Stepwise substitutions in an antibody Fv against bacterial V-type ATP synthase subunit F

The target was subunit F of a bacterial V-type ATP synthase, a rotary enzyme that couples ATP turnover to ion movement across a membrane. The chain used here may be one domain of the full protein.

Target sequence: MMEIALIGDRHTIYGFRLAGIKKTFLIEDSRQEDIRGILKDLFEDSTALILITEKIAAKIRVLLEEANRFRKGIMPIILQIPDSGGPLISAVDPMRELIKRTVGFEIA

The site was built from a helix carrying R10, Y14, R17 and L18, a strand at T24 to L26, a loop from I27 to R31, and a second helix carrying D34, I38, D41 and D45. It therefore mixed basic, acidic and greasy patches within a small area.

The binder was an antibody Fv, with heavy-chain residues marked H: and light-chain residues marked L:. Numbering is sequential along each chain.

Starting binder (VH, then VL): VH: EVQLVESGGGLVQPGGSLRLSCAASGFTFDDYDIHWVRQAPGKGLEWVASILASIGGISYADSVKGRFTISADTSKNTAYLQMNSLRAEDTAVYYCARPDYSGSGSLSEYDFAYWGQGTLVTVSS VL: DIQMTQSPSSLSASVGDRVTITCRASQSIYLALAWYQQKPGKAPKLLIYSASYLQSGVPSRFSGSRSGTDFTLTISSLQPEDFATYYCQQTLIPPLTFGQGTKVEIK

Folding the sequences together gives this model.
């Protein structure tokens, strides 16, 4: 099964959990060494797709580049997503459709 | 001050039902998951169910699926656990718990910083 | 499901001793590990979150660390009030699972 990870703020994590994403990381005020370790582990394991909100991706871009050294082939794919601004419940179906279009199949 | 207060526990026969309440105060109820965690006498902790009150996001442990229903009434700042088809192995102290997202370095929504006092459910003939 | 195996089940130590409790996850949980203290008749109290971050109000003698899937809670100098049962919990994905507990008894 293809695994998807999400790195984001609390509201984004809630929205994507309703859409079926279970592996989530709240990384806003974490130490750089903790973030580096998580990214290394994500790049080394079976993670196929990492979703990252745009603000967090900008903050950790150097760490993402460092972690990319552990890439095996084309995975994990990194996709930046906009920060959520709307009610969480109204975003569930659009989030499921975004993920489906991105990975080519429906997550459960 | 954040407070969680459980109520509704008691003695019930196997096959019976109880409804537990978790009354919350001191925080914005809709912003937080509420979890039920139980502890059988002399045993460890077992996660039971979760709800995010504002959107009805719900999950259950396999041991209670189909028998327990978690819900919330945001107008009363209260989460509920409806327990049906109770069995002897459901005997436990039931706690409600809430995470805290304000700590530096938090990575998840499942770090239970606040707990109620617990309410005892005894399932016995 | 992610299983959390905690050791030892119990230990006895003297005031001032360094105490170490270990928790092993059955698969990678990254840093998603919490430690709780529970005294008889009381609810659990969060000590450590994200493997090594100290919860507000918890004495600095408590610390947590990670090596792969092995996690450690350390009490650097045991105090009389540290008599309790300690639990680890994986905080990565439901079903949320706890270790079976370690009872710390003061000699």
């Amino acid at each position: 099964m293809m695994e998807i990870a999400l790195i984001g703020d609390r509201h984004t994590i809630y929205g994507f959990r309703l859409a079926g994403i279970k592996k989530t990381f709240l990384i806003e005020d974490s130490r750089q060494e903790d973030i580096r370790g998580i990214l290394k582990d994500l790049f080394e394991d079976s993670t196929a797709l990492i979703l990252i909100t745009e603000k967090i991706a900008a903050k950790i871009r150097v760490l993402l580049e460092e972690a990319n050294r552990f890439r095996k082939g084309i995975m994990p794919i990194i996709l930046q997503i906009p920060d959520s601004g709307g009610p969480l419940i109204s975003a569930v179906d659009p989030m499921r459709e975004l993920i489906k279009r991105t990975v080519g199949f429906e997550i459960a | 001050e954040v407070q969680l207060v459980e109520s509704g526990g008691g003695l019930v026969q196997p096959g019976g039902s109880l409804r537990l309440s978790c009354a919350a105060s001191g925080f914005t109820f809709d912003d937080y998951d509420i979890h039920w965690v139980r502890q059988a006498p002399g045993k460890g902790l077992e996660w039971v169910a979760s709800i995010l009150a504002s959107i009805g996001g719900i999950s259950y442990a396999d041991s209670v699926k189909g028998r327990f229903t978690i819900s919330a009434d945001t107008s009363k700042n209260t989460a509920y656990l409806q327990m049906n088809s109770l069995r002897a192995e459901d005997t436990a102290v039931y706690y409600c718990a809430r995470p805290d997202y304000s700590g530096s370095g938090s990575l998840s929504e499942y770090d239970f910083a606040y707990w109620g006092q617990g309410t005892l459910v005894t399932v016995s003939s | 499901d992610i299983q959390m195996t905690q050791s030892p089940s119990s230990l006895s130590a003297s005031v001032g001793d360094r105490v170490t409790i270990t928790c092993r996850a059955s698969q990678s949980i990254y840093l998603a590990l919490a430690w709780y203290q529970q005294k008889p008749g009381k609810a659990p109290k969060l000590l450590i979150y994200s493997a090594s971050y100290l919860q507000s109000g918890v004495p600095s003698r408590f610390s947590g660390s990670r090596s792969g899937t092995d996690f450690t809670l350390t009490i650097s100098s045991l105090q009389p009030e540290d008599f309790a049962t300690y639990y680890c919990q994986q905080t990565l994905i439901p079903p949320l699972t706890f270790g079976q507990g370690t009872k710390v008894e003061i000699k």

Every structure and every ranking below is a computed opinion about the interface, and none was measured at the bench. At each step one or more substitutions were made in the running best, and the result was compared with it.

Step 1. H:E109A, L:Y30P and L:L92Y were made together. H:E109, in CDR-H3, packed against target Y14 and R17 and formed a salt bridge with R17. L:Y30, in CDR-L1, hydrogen-bonded to K23 and D45 and lay over K23, F25, D41 and L42. L:L92, in CDR-L3, rested on F25. Benchmarked against the running best, the triple variant was predicted to rank far lower for binding, and the starting design was kept. The model gave no trustworthy placement for the new residues. The set removed a charged group and a large aromatic side chain, which may have cost too many contacts at once, but the three effects cannot be separated.

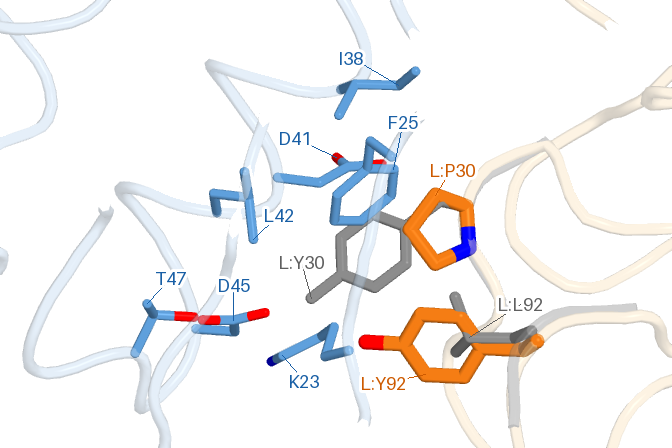
L:Y30P and L:L92Y laid onto the earlier design's pose, with the old side chains in gray, the new ones in orange and target residues including K23, F25, D41 and D45 in blue. Throughout, dashed lines are the polar contacts of just the one model drawn; the text goes by what most predictions agree on, which may be fewer bonds.

Step 2. H:E109V was made alone, replacing the same glutamate and its salt bridge to target R17. As long as H:E109V was included, the binder was predicted to outbind the running best, and the substitution was carried forward. V109 packed against I13 and Y14, and H:Y101 gained contact with L26. Hydrogen bonds from L:S52 and L:Y53 to R31 dropped out. A likely reason is that a compact greasy side chain suited the nonpolar surface around I13 better than a charged one did.

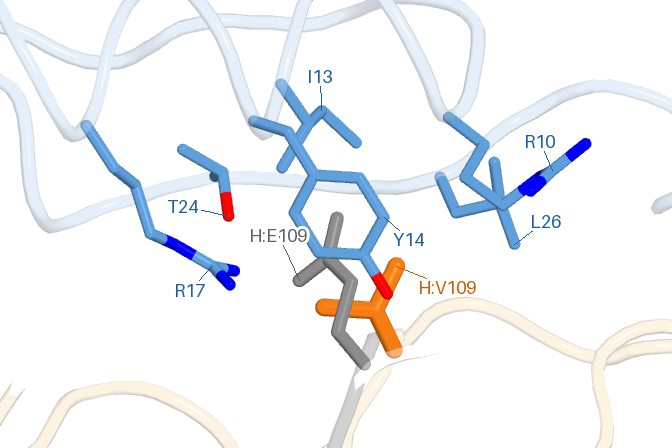
Close-up of H:E109V with target residues including R10, I13, Y14 and R17.

Step 3. H:S54R, H:S108G and L:S28D were combined. H:S54, in CDR-H2, had no lasting contact with the target, H:S108 made slight contact with L26, and L:S28 made slight contact with D45. Scored: H:S54R with H:S108G and L:S28D. Predicted verdict: a large loss, so the running best stood. None of the three new residues was placed with confidence. L:S28D would put a negative charge near the acidic D45, which may have contributed, although no single substitution can be blamed.

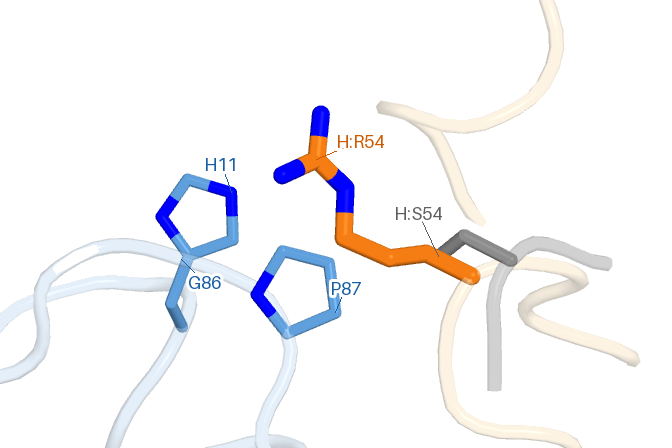
H:S54R laid onto the earlier design's pose, near target H11, G86 and P87.

Step 4. H:L107I, L:Y53F and L:P94V were combined. H:L107, in CDR-H3, paired backbone to backbone with target L26 and packed on I38. L:Y53, in CDR-L2, hydrogen-bonded to R31 and D34 and packed on both, while L:P94 had no lasting contact. Following these substitutions, the complex with the target was predicted to be much less stable, and they were dropped. The model could not place the new residues reliably. Phenylalanine lacks the hydroxyl of tyrosine and so could not keep the side-chain hydrogen bonds at position 53, one possible cause among three changes.

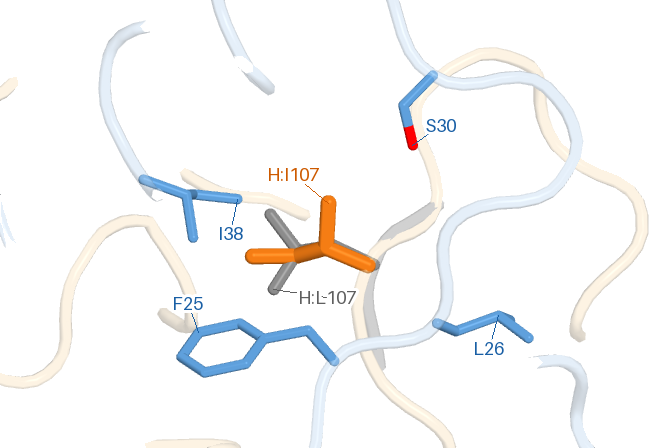
Close-up of H:L107I with target F25, L26, S30 and I38.

Step 5. H:Y101P was made alone. H:Y101, in CDR-H3, packed on target R10 and L26. Benchmarked against the running best, the H:Y101P variant was predicted to rank higher for binding, and it became the new running best. P101 still packed on R10 but no longer on L26, and L:Y30 gained contact with I38. Since direct contact at position 101 shrank, the benefit may have come from proline's stiffness steadying the loop, though the contacts do not prove it.

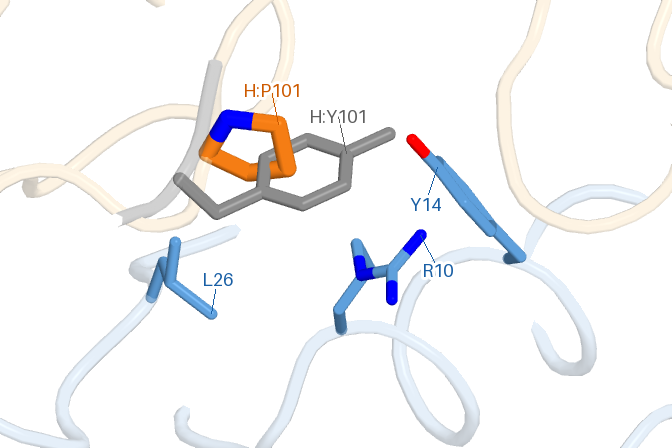
Close-up of H:Y101P with target R10, Y14 and L26.

Step 6. H:L52M, H:S104H and L:I93Y were combined. H:L52, in CDR-H2, packed on target Y14, H:S104 made slight contact with D29, and L:I93, in CDR-L3, packed on K22 and K23. As long as the three were included, the binder was predicted to underperform the running best by a wide margin, and they were not kept. M52 still packed on Y14, H104 still made only slight contact with D29, and Y93 kept K22 but not K23. H:Y110 gained packing on R17, while L:Y30 lost I38. These modest shifts do not explain so large a drop.

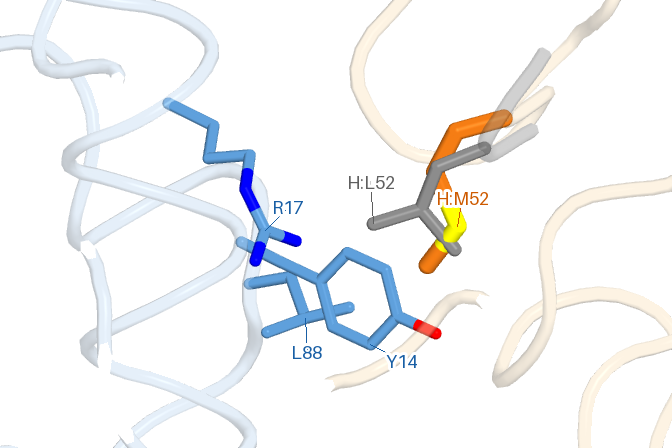
Close-up of H:L52M with target Y14, R17 and L88.

Step 7. L:Y30V was made alone. In the running best, L:Y30 hydrogen-bonded to target K23 and D45 and packed on K23, F25, I38, D41, L42 and D45. Scored: L:Y30V. Predicted verdict: a large loss, and the tyrosine was retained. V30 still touched F25, I38 and D41, but both hydrogen bonds and the remaining packing were gone. Valine has neither the hydroxyl nor the reach of tyrosine, which probably accounts for much of the drop.

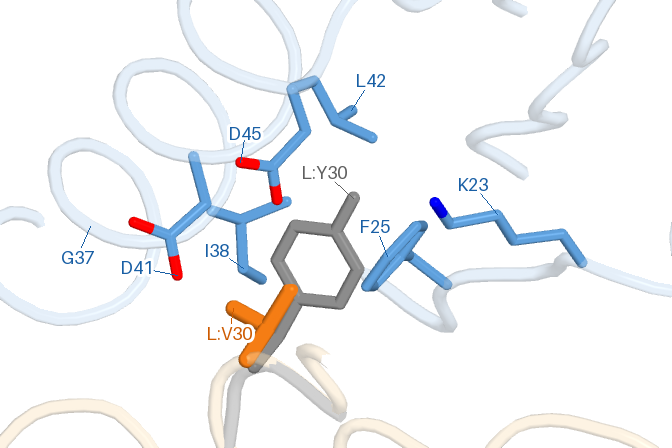
Close-up of L:Y30V with target residues including K23, F25, D41 and D45.

Step 8. H:G105Y was made alone. H:G105, in CDR-H3, paired backbone to backbone with target D29. Following H:G105Y, the complex with the target was predicted to be much less stable, and the glycine stayed. The new tyrosine had no dependable placement. A bulky side chain where there had been none may have disturbed this close contact in this version of the loop.

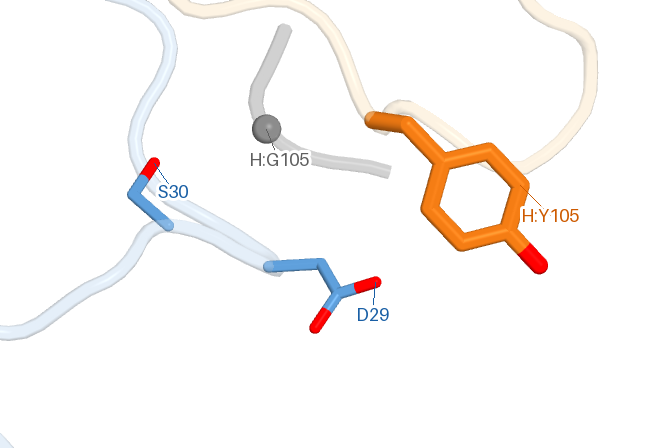
H:G105Y laid onto the earlier design's pose, near target D29 and S30.

Step 9. L:I93E was made alone, replacing the isoleucine that packed on target K22 and K23. Benchmarked against the running best, the L:I93E variant was predicted to rank far lower for binding, and it was set aside. E93 was not positioned with any confidence. An acidic side chain beside two lysines would ordinarily look favorable, so the contacts leave this result unexplained.

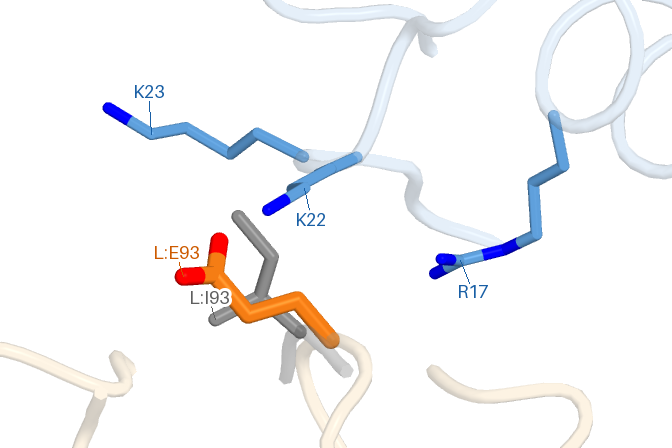
Close-up of L:I93E with target R17, K22 and K23.

Step 10. H:S106I was made alone. H:S106, in CDR-H3, made only slight contact with target L26 and S30. As long as H:S106I was included, the binder was predicted to fall far behind the running best, and serine was kept. The model found no reliable position for I106. The branched side chain is larger than serine and cannot hydrogen-bond, so it may have fitted poorly in this tight part of the loop.

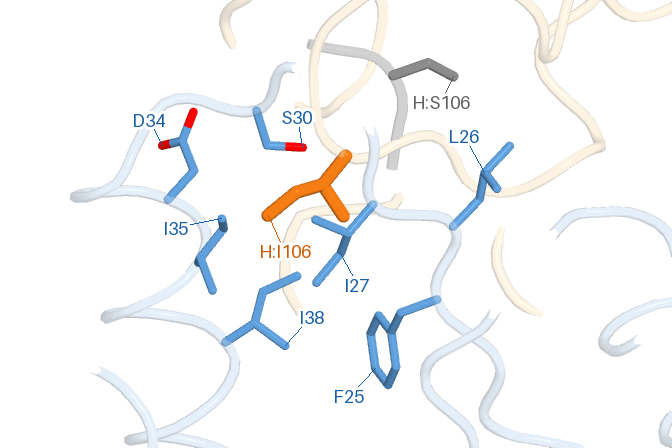
Close-up of H:S106I with target residues including L26, S30, D34 and I38.

Step 11. H:D33E and H:G103L were made together. H:D33, in CDR-H1, formed a salt bridge with target R17, and H:G103, in CDR-H3, had no lasting contact. Scored: H:D33E with H:G103L. Predicted verdict: a gain, and both were carried forward. E33 kept the salt bridge and also packed on Y14, L103 made slight contact with D29, and H:Y110 gained packing on R17. H:G105 still hydrogen-bonded to D29 through its backbone, in an altered arrangement. Glutamate has the same charge as aspartate and a longer side chain, which fits the added contact, but the two substitutions were not tested apart.

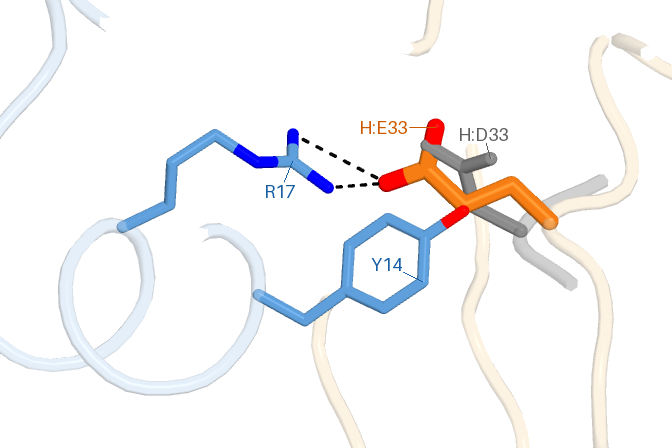
Close-up of H:D33E with target Y14 and R17.

Step 12. H:L52R was made alone, replacing the leucine that packed on target Y14. Following H:L52R, the complex with the target was predicted to be less stable, and leucine was kept. R52 still packed on Y14, but H:D31 lost its backbone hydrogen bond to R10 and H:Y32 lost its packing there. A new positive charge in a region already holding R10 and R17 may have been unwelcome.

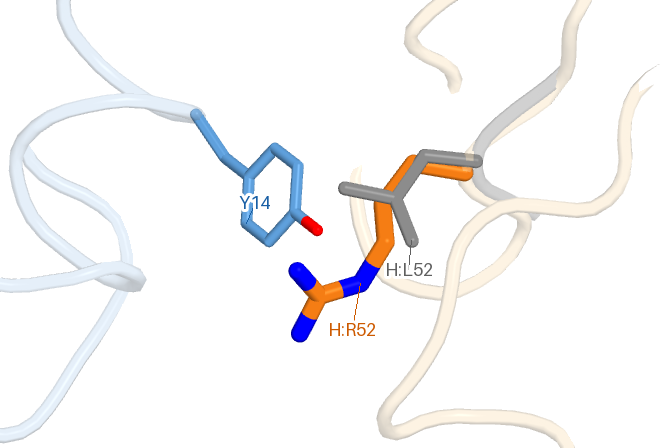
Close-up of H:L52R with target Y14.

Step 13. L:I93F was made alone, again at the residue that packed on target K22 and K23. Benchmarked against the running best, the L:I93F variant was predicted to rank about equally for binding, and the isoleucine was kept. F93 packed on K22 but not K23. One greasy side chain had replaced another, which may be why little changed.

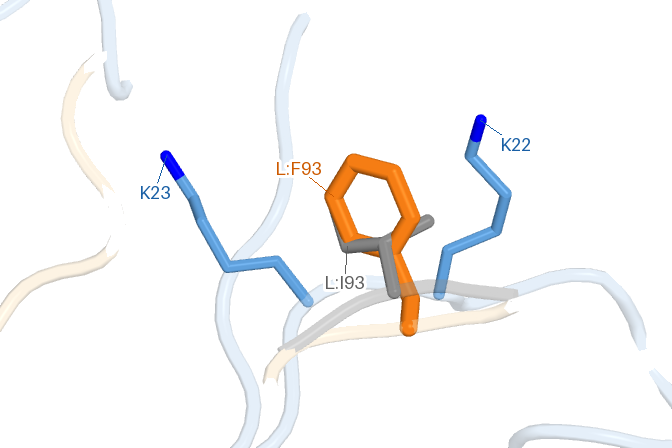
Close-up of L:I93F with target K22 and K23.

Step 14. H:S104V was made alone, at a serine in slight contact with target D29. As long as H:S104V was included, the binder was predicted to track the running best closely, and it was not adopted. V104 made no lasting contact, H:I55 lost its packing on I89, and H:G105 lost its backbone hydrogen bond to D29. The serine had contributed little directly, which may explain the small effect, although the two losses elsewhere might have suggested a worse result.

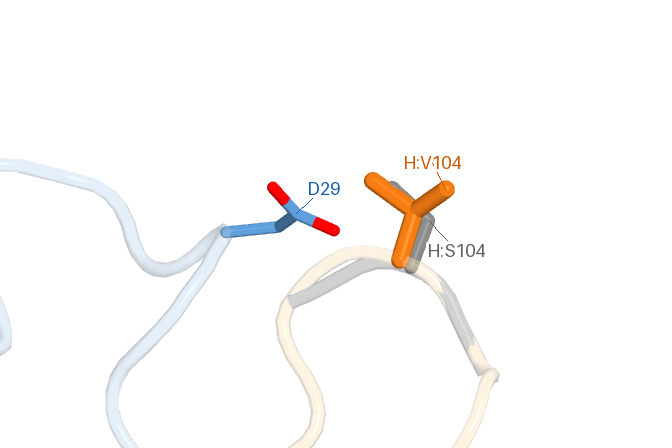
Close-up of H:S104V with target D29.

Step 15. H:L107F and H:S108F were made together. H:L107 paired with the backbone of target L26 and packed on I38, and H:S108 made slight contact with L26. Scored: H:L107F with H:S108F. Predicted verdict: a large loss, and neither was kept. F107 retained the backbone pairing and spread over I27, S30, D34, I35 and I38, while F108 packed on F25. Yet H:E33 lost its salt bridge to R17, and L:I93 lost K23. Two bulky rings may have gained local contact at the expense of the surrounding fit.

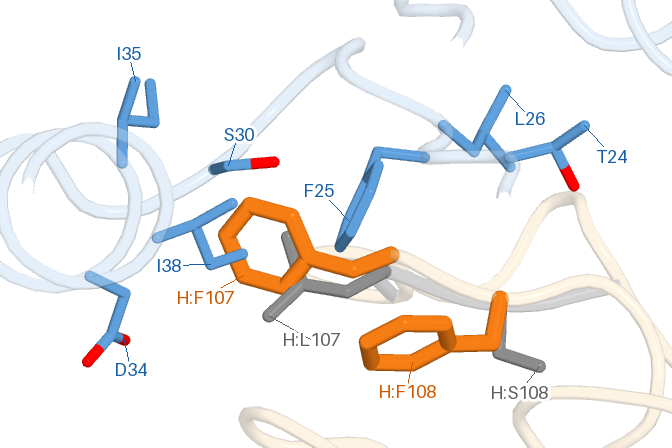
Close-up of H:L107F and H:S108F with target residues including F25, L26, D34 and I38.

Step 16. H:G105Y, L:A32L and L:I93E were combined. H:G105 hydrogen-bonded to target D29 through its backbone, L:A32, in CDR-L1, had no lasting contact, and L:I93 packed on K22 and K23. Following these substitutions, the complex with the target was predicted to be more stable, and all three were carried forward. Y105 kept the backbone hydrogen bond and packed on D29, S30 and R31, L32 packed on F25, and E93 packed on K22. H:S106 gained a backbone hydrogen bond to S30 and H:L107 gained packing on D34, while L:Y53 lost its hydrogen bond to R31. H:G105Y and L:I93E had each ranked far lower alone in an earlier background, so the gain may depend on the combination or on the changes made since. The added aromatic and greasy contacts are a plausible source.

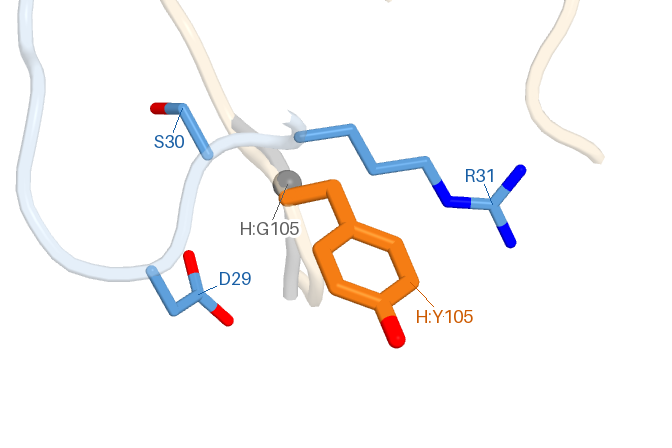
Close-up of H:G105Y with target D29, S30 and R31.

The product of step 16 was the overall best, predicted to rank far above the starting design. It carried H:D33E, H:Y101P, H:G103L, H:G105Y, H:E109V, L:A32L and L:I93E.

Final binder (VH, then VL): VH: EVQLVESGGGLVQPGGSLRLSCAASGFTFDDYEIHWVRQAPGKGLEWVASILASIGGISYADSVKGRFTISADTSKNTAYLQMNSLRAEDTAVYYCARPDPSLSYSLSVYDFAYWGQGTLVTVSS VL: DIQMTQSPSSLSASVGDRVTITCRASQSIYLLLAWYQQKPGKAPKLLIYSASYLQSGVPSRFSGSRSGTDFTLTISSLQPEDFATYYCQQTLEPPLTFGQGTKVEIK

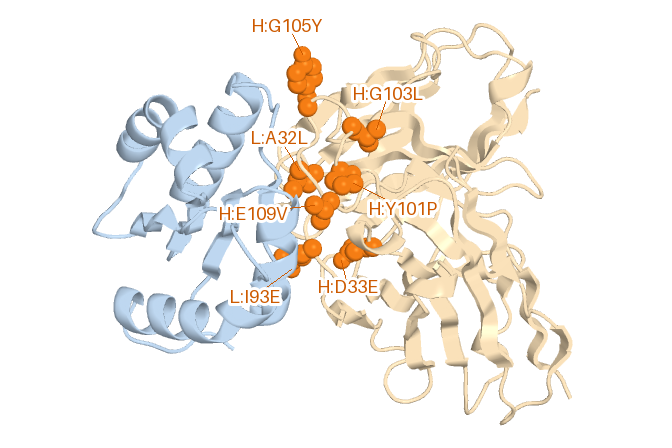
The whole final complex, with the target in pale blue, the binder in pale orange and the side chains that differ from the start as orange spheres.

What this target wants from a binder

The predictions favored a greasy core with polar contacts around it. On the heavy chain, position 109 favored compact, nonpolar valine over glutamate, against target I13 and Y14. Position 52 favored leucine on Y14, and arginine there was predicted to be worse. Position 33 wanted an acid to pair with R17; glutamate arrived in a favorable pair, so its own share is unknown. Position 101 favored proline over tyrosine. Position 107 kept leucine against L26 and I38, since isoleucine and phenylalanine appeared only in losing combinations.

On the light chain, tyrosine at position 30 was the clearest requirement, because it combined hydrogen bonds to K23 and D45 with broad packing, and valine could not replace it. Tyrosine at position 53 served R31 and D34, though its replacement was tested only alongside other changes. L:L31 on D34 and I38, and L:R66 in a salt bridge with D41, remained in the final interface but were never varied.

Some positions depended on context. Tyrosine at H:105 and glutamate at L:93 each lost alone and later gained in company, so neither is a rule by itself. H:104 tolerated valine. The predictions advised against isoleucine at H:106 and extra positive charge near R10 and R17. They also cautioned against judging a substitution by the contacts it adds, since the paired phenylalanines at H:107 and H:108 touched more of the target and still ranked far lower.